# Design review: an antibody Fv against a gamma-butyrobetaine hydroxylase-like domain

The target is a gamma-butyrobetaine hydroxylase-like N-terminal domain-containing protein from Pseudomonadota.

Target sequence: MIPENIILSENKKELTLEYGATKSVMSAEFLRVNSPSAEVKGHSPAQKKTVSGKRAVSINSIELVGNYAIKLIFDDGHATGIYTWQYLKELFNGKDKIWKEYITELRKKGLNRD

Starting Fv, numbered sequentially along each chain: VH: QVQLVQSGAEVKKPGSSVKVSCKASGYTFSIFYISWVRQAPGQGLEWMGRINPRRGTANYAQKFQGRVTITADKSTSTAYMELSSLRSEDTAVYYCARELKGSPSGITLGYWGQGTTVTVSS VL: QSVLTQPPSASGTPGQRVTISCSGSSSNIGSKGVNWYQQLPGTAPKLLIYDNSNRLRGVPDRFSGSKSGTSASLAISGLQSEDEADYYCAAWDSSTGTGVFGGGIKLTVL

Predicted structure:
Amino acid sequence: MIPENIILSENKKELTLEYGATKSVMSAEFLRVNSPSAEVKGHSPAQKKTVSGKRAVSINSIELVGNYAIKLIFDDGHATGIYTWQYLKELFNGKDKIWKEYITELRKKGLNRD
Amino acid sequence: QVQLVQSGAEVKKPGSSVKVSCKASGYTFSIFYISWVRQAPGQGLEWMGRINPRRGTANYAQKFQGRVTITADKSTSTAYMELSSLRSEDTAVYYCARELKGSPSGITLGYWGQGTTVTVSS
Amino acid sequence: QSVLTQPPSASGTPGQRVTISCSGSSSNIGSKGVNWYQQLPGTAPKLLIYDNSNRLRGVPDRFSGSKSGTSASLAISGLQSEDEADYYCAAWDSSTGTGVFGGGIKLTVL
Repeated sequence: MIPENIILSENKKELTLEYGATKSVMSAEFLRVNSPSAEVKGHSPAQKKTVSGKRAVSINSIELVGNYAIKLIFDDGHATGIYTWQYLKELFNGKDKIWKEYITELRKKGLNRD
Repeated sequence: QVQLVQSGAEVKKPGSSVKVSCKASGYTFSIFYISWVRQAPGQGLEWMGRINPRRGTANYAQKFQGRVTITADKSTSTAYMELSSLRSEDTAVYYCARELKGSPSGITLGYWGQGTTVTVSS
Repeated sequence: QSVLTQPPSASGTPGQRVTISCSGSSSNIGSKGVNWYQQLPGTAPKLLIYDNSNRLRGVPDRFSGSKSGTSASLAISGLQSEDEADYYCAAWDSSTGTGVFGGGIKLTVL
């Protein structure tokens, strides 16, 4: 569950988590728009926000939070998301489905990634 | 491919200081603690201290408190250990090592440098 | 004078099972996970077992670790000549806020 290695790409737009032989790669955009912060998730499912305009976002820095999470600090100033190891695993396992749903939601609301 | 590459061997006189470097690659340097461990000839392993490279904060074994300084340079992905007021008893191989996982403990050291021999002789 | 106590040496013959012990206190082994290191002559230590019993990737399953109270053990079954090395236990010590190593045990394969 806890990754053995954490690698931010040189351009800071991809995060790789390594679990032995298994790798999970997620874009900074994907992580940003799925941030577990109250700004994105709200305080109930009905308050969840569709975050748009994040195609170019990068991760400035990463901080370990105790033994259970990382905090991602994005170049757009967003730094309130605490990503538990479990949540990161859930995001990667559902990556394709979550991304497709996100793109559909953008289109429905007349929003885009730019 | 996590790698820790240390600076070369040093010969020092008693009373001087030594600074050993540990250049890290293959991961995001600022996330993982680096520990320093030494081993005198024919002796066991001795934990000296560790650093959080993101915050630049270190803690040390009591035996070395006041003589050791551990630092990190995020821009070069390099950790340093400086030991002052050297004595003959400080003759040892000095290792840097990284935590195995993103759960800091200070003593679960999954990746090791090659070691740096420091000889203190008069 | 090590915080964790290990016998200075042990020996065995190929195919034999050997057990290497480590004794500590409530502030380290009694409350924290025990790690085991192998050191071949002229090389850096190598982590074998962490958190009492977890083998690193690539470590043969003939290496096993366990803990009871303030003591820990590393068992090596099917002993092989390449197992000849120094073995160290290690743990975090909560009373000092530091890592501690055992004094090491030289395993000779006859």

Every structure and every verdict on binding here comes from a prediction of the interface, not from a measurement.

## 1. Heavy Tyr27→Asn/Phe32→Gln

In CDR-H1, heavy Tyr27 grazes target Asn5, Ile6 and Ile7, while heavy Phe32 rests against Asn5 and Ile6. Swapping both rings for amides reduces predicted binding, so the starting Fv remains the working design. The variant has no reliable modelled pose. Lost aromatic packing is a plausible cause, though the two swaps cannot be separated.

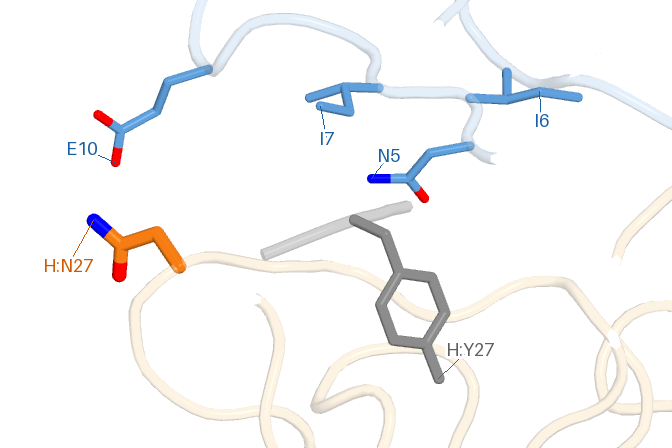
Heavy Tyr27→Asn laid onto the earlier design's pose, with the old side chain gray, the new one orange and target Asn5, Ile6, Ile7 and Glu10 blue. Dashes in these pictures mark polar contacts in a single prediction; the discussion ignores those that don't recur across predictions.

## 2. Heavy Lys101→Ile

Heavy Lys101, in CDR-H3, lies against target Ile2 and Glu4. With isoleucine there, predicted binding is improved, and the swap is kept.

Ile101 contacts the target from Ile2 through Ile6 and reaches Trp85, while heavy Phe32 trades target Asn5 for Leu64. This largely nonpolar patch probably suits a branched hydrocarbon better than a charged lysine, despite the nearby glutamate.

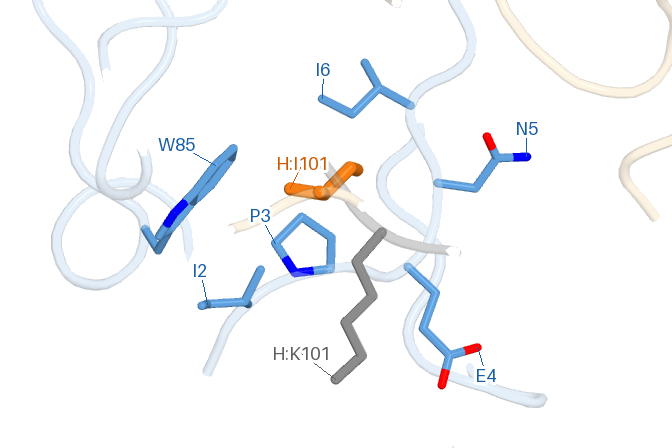
Heavy Lys101→Ile with target Ile2 through Ile6 and Trp85.

## 3. Heavy Arg54→Asn/Pro104→Leu

Heavy Arg54, in CDR-H2, packs against target Glu63 and forms a salt bridge with it; heavy Pro104, in CDR-H3, brushes target Asn67. Predicted binding is essentially unchanged, and the variant is set aside.

Asn54 only skims Glu63, Leu104 sits more fully on Asn67, and heavy Phe32 leaves target Leu64. The salt bridge may be worth little, or the gains and losses may cancel.

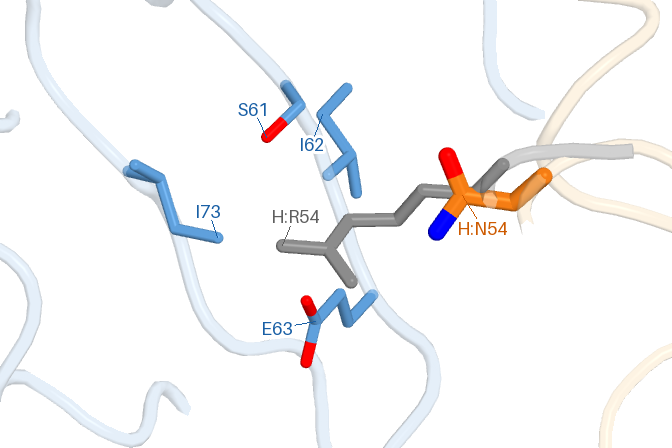
Heavy Arg54→Asn near target Ser61, Ile62, Glu63 and Ile73.

## 4. Heavy Tyr27→Leu/Gly102→Ser

Both original residues make only light contact: heavy Tyr27 with target Asn5 through Ile7, and heavy Gly102, in CDR-H3, with target Ile2 and Asn67. Predicted binding is sharply reduced, and neither swap is kept. No dependable pose emerges. Removing a ring or adding a side chain at a glycine could each disturb a loop's shape.

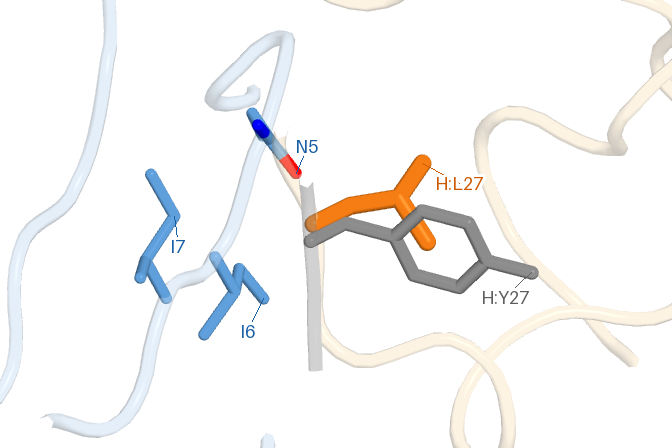
Heavy Tyr27→Leu, from the paired swap, beside target Asn5, Ile6 and Ile7.

## 5. Heavy Tyr27→Leu

This variant changes only heavy Tyr27, at the fringe of target Asn5 through Ile7. The swap greatly reduces predicted binding and is dropped.

The pose is again uncertain, so Leu27 can do this damage without Ser102. The tyrosine's faint target contacts do not explain the loss. It may instead brace CDR-H1, positioning its neighbours to hydrogen-bond with the target strand.

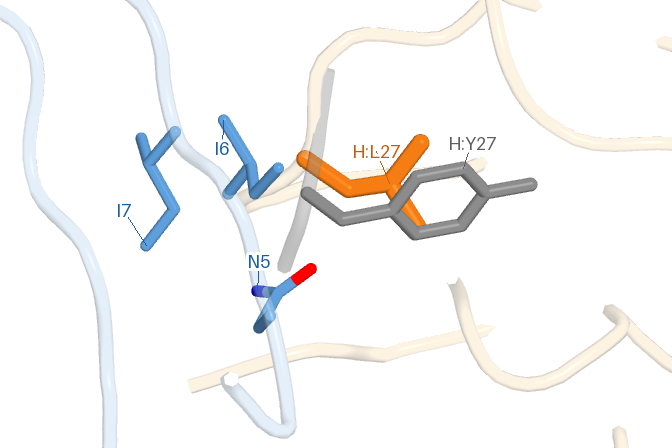
Heavy Tyr27→Leu alone, beside target Asn5, Ile6 and Ile7.

## 6. Heavy Thr28→Val

Heavy Thr28, in CDR-H1, pairs backbone to backbone with target Ile6. It also touches target Leu8 and hydrogen-bonds to that residue's backbone. Valine leaves predicted binding about the same, and the working design stands.

Val28 preserves the backbone pairing and exchanges the Leu8 contacts for packing against Ile6 and Ile7. Among other shifts, heavy Arg55 loses its salt bridge to target Glu63. The new nonpolar contact may offset the lost polar ones.

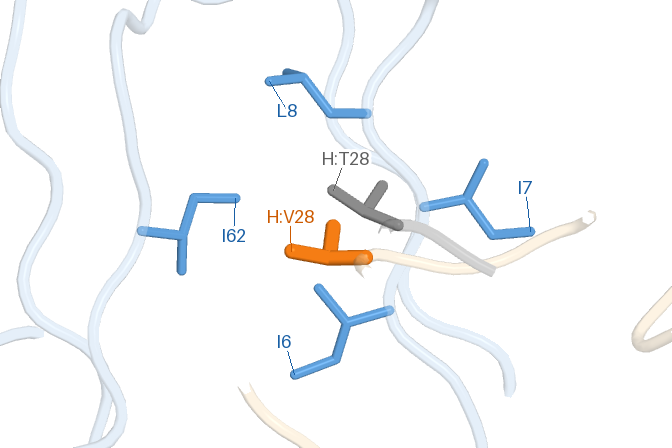
Heavy Thr28→Val with target Ile6, Ile7, Leu8 and Ile62.

## 7. Heavy Arg98→Ser/Glu99→Ser

At the base of CDR-H3, heavy Arg98 hydrogen-bonds to target Asn5 and the backbone of Glu4, while heavy Glu99 just reaches target Leu64. Predicted binding is strongly reduced, and both swaps are discarded.

Neither serine holds a steady target contact. Heavy Phe32 also comes away from target Ile6 and Leu64, and heavy Ile101 from target Ile2. Serine is probably too short to replace the arginine's bonds, though losing Glu99 may contribute.

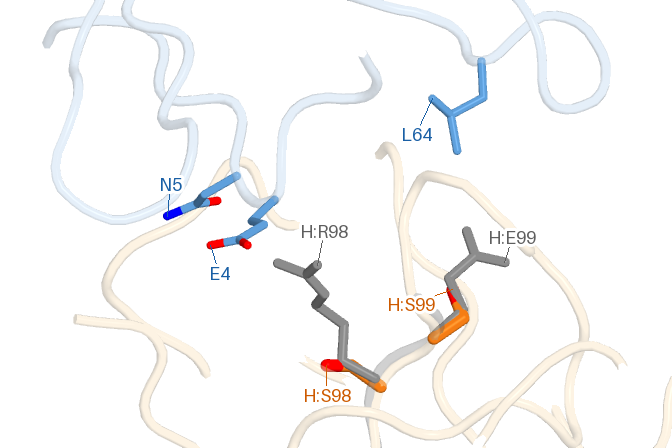
Heavy Arg98→Ser/Glu99→Ser with target Glu4, Asn5 and Leu64.

## 8. Heavy Arg55→Ser

Heavy Arg55, in CDR-H2, forms a salt bridge with target Glu63. Predicted binding is effectively unchanged by serine, and the working design keeps its arginine. Ser55 makes no lasting contact with the target, which suggests that this bridge adds little, perhaps because heavy Arg54 already pairs with the same glutamate.

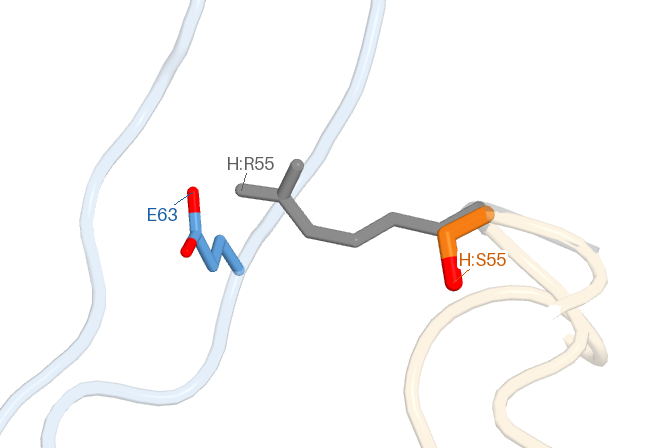
Heavy Arg55→Ser and target Glu63.

## 9. Heavy Thr28→Val/Ser103→Pro

Heavy Thr28 hydrogen-bonds to the target backbone at Ile6 and Leu8, and heavy Ser103, in CDR-H3, grazes target Asn67. Together the swaps improve predicted binding, and both enter the working design.

Val28 behaves as in variant 6, while Pro103 has no steady target contact. Target Leu64 now meets heavy Ile101 in place of heavy Ile31 and Phe32, and target Glu63 gains contact with Ile31 but loses its bridge to heavy Arg55. Since Val28 alone is neutral, the gain appears to need the proline, which may stiffen CDR-H3 in a useful shape.

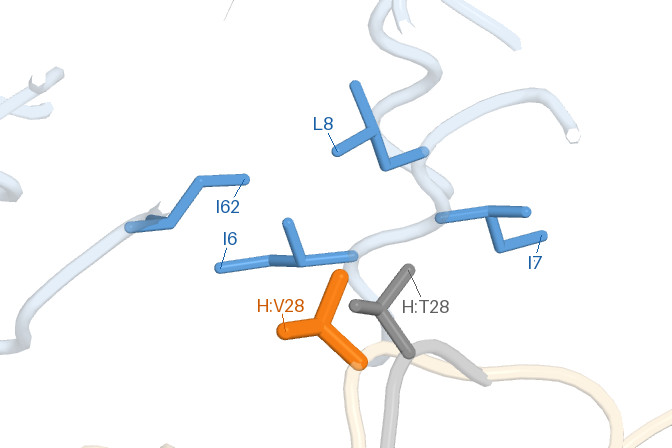
Heavy Thr28→Val, from the paired swap, with target Ile6, Ile7, Leu8 and Ile62.

## 10. Heavy Ile107→Gly/light Arg57→Tyr

Heavy Ile107, in CDR-H3, has no stable contact with the target; light Arg57, in CDR-L2, lies on target Gly20. Predicted binding is improved, and both swaps carry forward.

Tyr57 covers target Gly20 and Ala21, while Gly107 makes no steady contact. A flat ring plausibly fits well over these small loop residues, but an indirect effect of the glycine cannot be excluded.

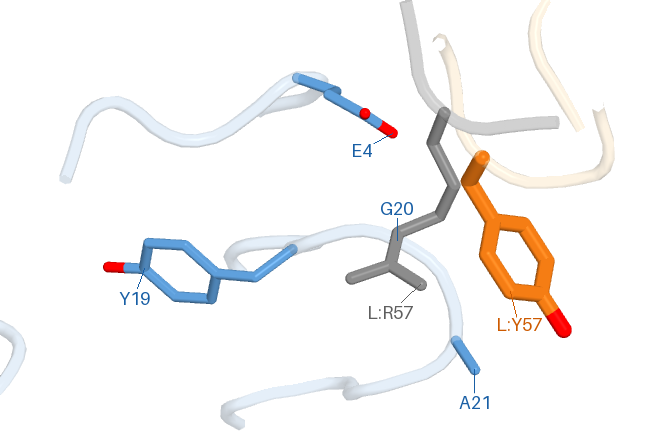
Light Arg57→Tyr with target Glu4, Tyr19, Gly20 and Ala21.

## 11. Heavy Tyr27→Gln/Ile31→Leu

Heavy Tyr27 skims target Asn5 through Ile7, and heavy Ile31, further along CDR-H1, packs against target Ile6 and Ile62 through Leu64. The variant shows reduced predicted binding and is not kept.

Both new residues touch the same partners as the old, so the contacts offer no explanation. Variant 5 makes the missing tyrosine a suspect, although leucine's different branching could also matter.

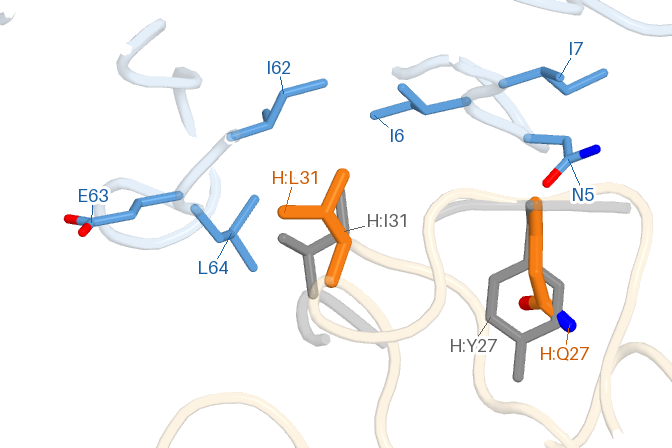
Heavy Tyr27→Gln/Ile31→Leu with target Asn5 through Ile7 and Ile62 through Leu64.

## 12. Heavy Arg98→Leu/Ile101→Gln

Heavy Arg98 hydrogen-bonds to target Glu4 and Asn5, and heavy Ile101 now sits among target Ile2, Leu64, Asn67 and Trp85. Predicted binding is greatly reduced, leaving the working design as it is.

The variant cannot be placed with confidence. Either swap could be responsible: leucine's side chain cannot make the arginine's hydrogen bonds, and glutamine brings an amide to a mostly nonpolar patch.

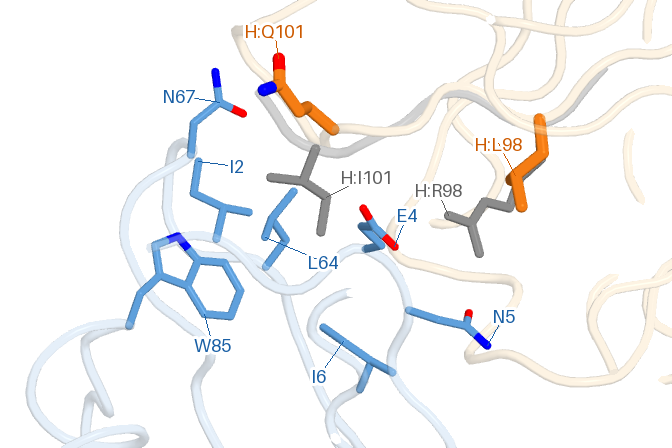
Heavy Arg98→Leu/Ile101→Gln laid onto the earlier design's pose, with target Ile2, Glu4, Asn5, Ile6, Leu64, Asn67 and Trp85.

## 13. Heavy Phe32→Leu/light Tyr57→Gln

Heavy Phe32 rests on target Asn5 and Ile6, and light Tyr57 on target Gly20 and Ala21. Replacing both rings sharply reduces predicted binding, and the variant is dropped.

Leu32 only brushes target Leu64, and Gln57 retains Gly20 but not Ala21. Heavy Ile101 shifts from Leu64 to target Asn5 and Ile6. Less complete packing is the likely cost, with each swap's share unknown.

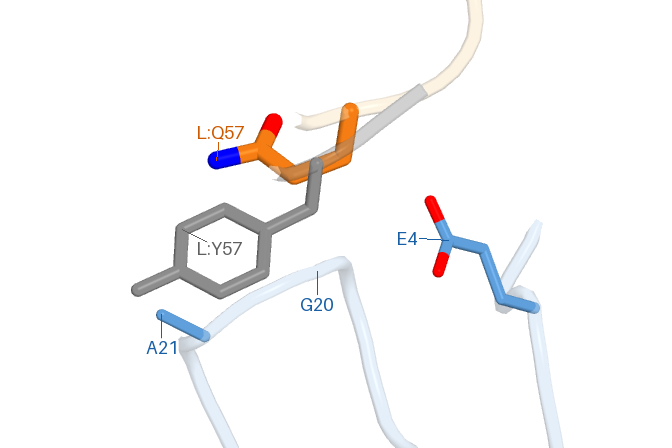
Light Tyr57→Gln with target Glu4, Gly20 and Ala21.

## 14. Heavy Tyr27→Thr/Phe32→Met

Heavy Tyr27 lightly touches target Asn5 through Ile7, and heavy Phe32 packs against Asn5 and Ile6. With threonine and methionine, predicted binding is much reduced, so both rings stay. No trustworthy pose is available. As in variant 1, CDR-H1 may depend on aromatic bulk at one or both positions.

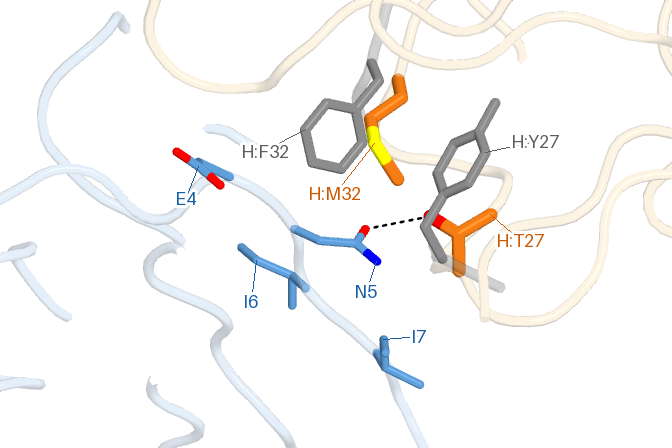
Heavy Tyr27→Thr/Phe32→Met with target Glu4 through Ile7.

## 15. Heavy Ile31→Val/Arg54→Asn

Heavy Ile31 contacts target Ile6 and Ile62 through Leu64, while heavy Arg54 now leans on target Glu63 without a salt bridge. Predicted binding is improved, and this becomes the working design.

Val31 packs against Ile62 and Leu64, Asn54 stays on Glu63, and heavy Ser30 gains a hydrogen bond to the backbone of target Ile62. The smaller side chains may let CDR-H1 settle closer to that strand, though neither swap is tested alone.

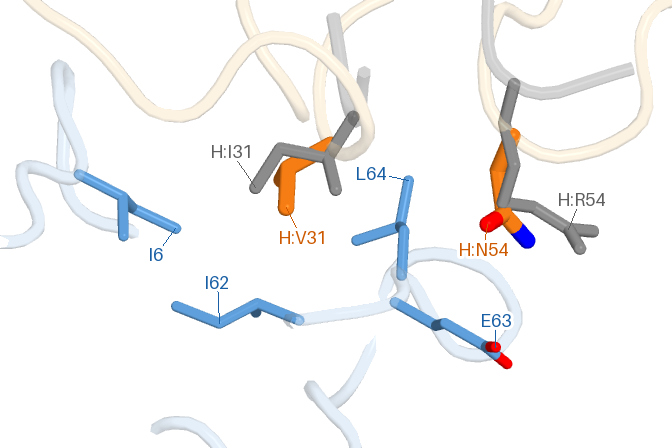
Heavy Ile31→Val/Arg54→Asn with target Ile6, Ile62, Glu63 and Leu64.

## 16. Heavy Arg98→Tyr/Ile101→Thr

Heavy Arg98 still bonds to target Glu4 and Asn5, and heavy Ile101 nestles against target Ile2, Leu64, Asn67 and Trp85. The swaps bring a large reduction in predicted binding and are not adopted.

The pose is too uncertain to read. Tyrosine probably cannot reproduce the arginine's bonding geometry, and threonine offers less nonpolar surface than isoleucine; either could account for the loss.

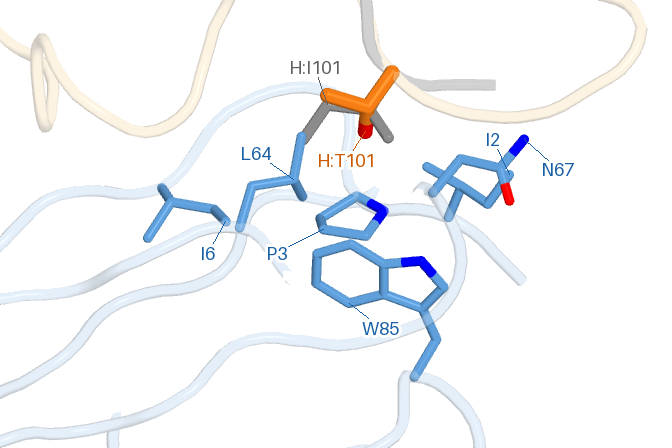
Heavy Ile101→Thr with target Ile2, Pro3, Ile6, Leu64, Asn67 and Trp85.

## The resulting design

Variant 15 is the best overall, with a confidently modelled interface and predicted binding greatly improved over the start. It carries heavy Thr28→Val/Ile31→Val/Arg54→Asn/Lys101→Ile/Ser103→Pro/Ile107→Gly and light Arg57→Tyr.

Final Fv: VH: QVQLVQSGAEVKKPGSSVKVSCKASGYVFSVFYISWVRQAPGQGLEWMGRINPNRGTANYAQKFQGRVTITADKSTSTAYMELSSLRSEDTAVYYCARELIGPPSGGTLGYWGQGTTVTVSS VL: QSVLTQPPSASGTPGQRVTISCSGSSSNIGSKGVNWYQQLPGTAPKLLIYDNSNRLYGVPDRFSGSKSGTSASLAISGLQSEDEADYYCAAWDSSTGTGVFGGGIKLTVL

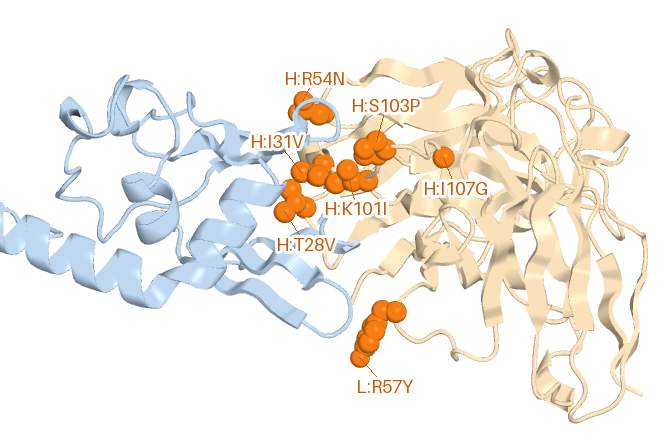
The whole final complex, with the target pale blue, the binder pale orange and side chains that differ from the start as orange spheres.

## What this target wants

The predictions favor nonpolar packing around a set of hydrogen bonds to the target's strands. The clearest preference is for a branched hydrophobic residue at heavy 101, where isoleucine meets target Ile2, Leu64 and Trp85. Heavy Gly26 and Arg98 bond to target Asn5, while heavy Arg98, Val28 and Ser30 engage the target backbone at Glu4, Ile6 and Ile62, respectively. Heavy 28 accepts threonine or valine.

On the evidence of paired swaps, the predictions also favor aromatic rings at heavy 32 and light 57, a compact valine at heavy 31 together with asparagine at heavy 54, and proline at heavy 103, which touches target Ile2 in the final model. Salt bridges to target Glu63 appear dispensable.

The predictions argue against replacing heavy Tyr27, however slight its target contacts look. Every variant lacking heavy Phe32 or Arg98, or swapping heavy Ile101 for a polar residue, also has reduced predicted binding, although each of those swaps comes paired with another.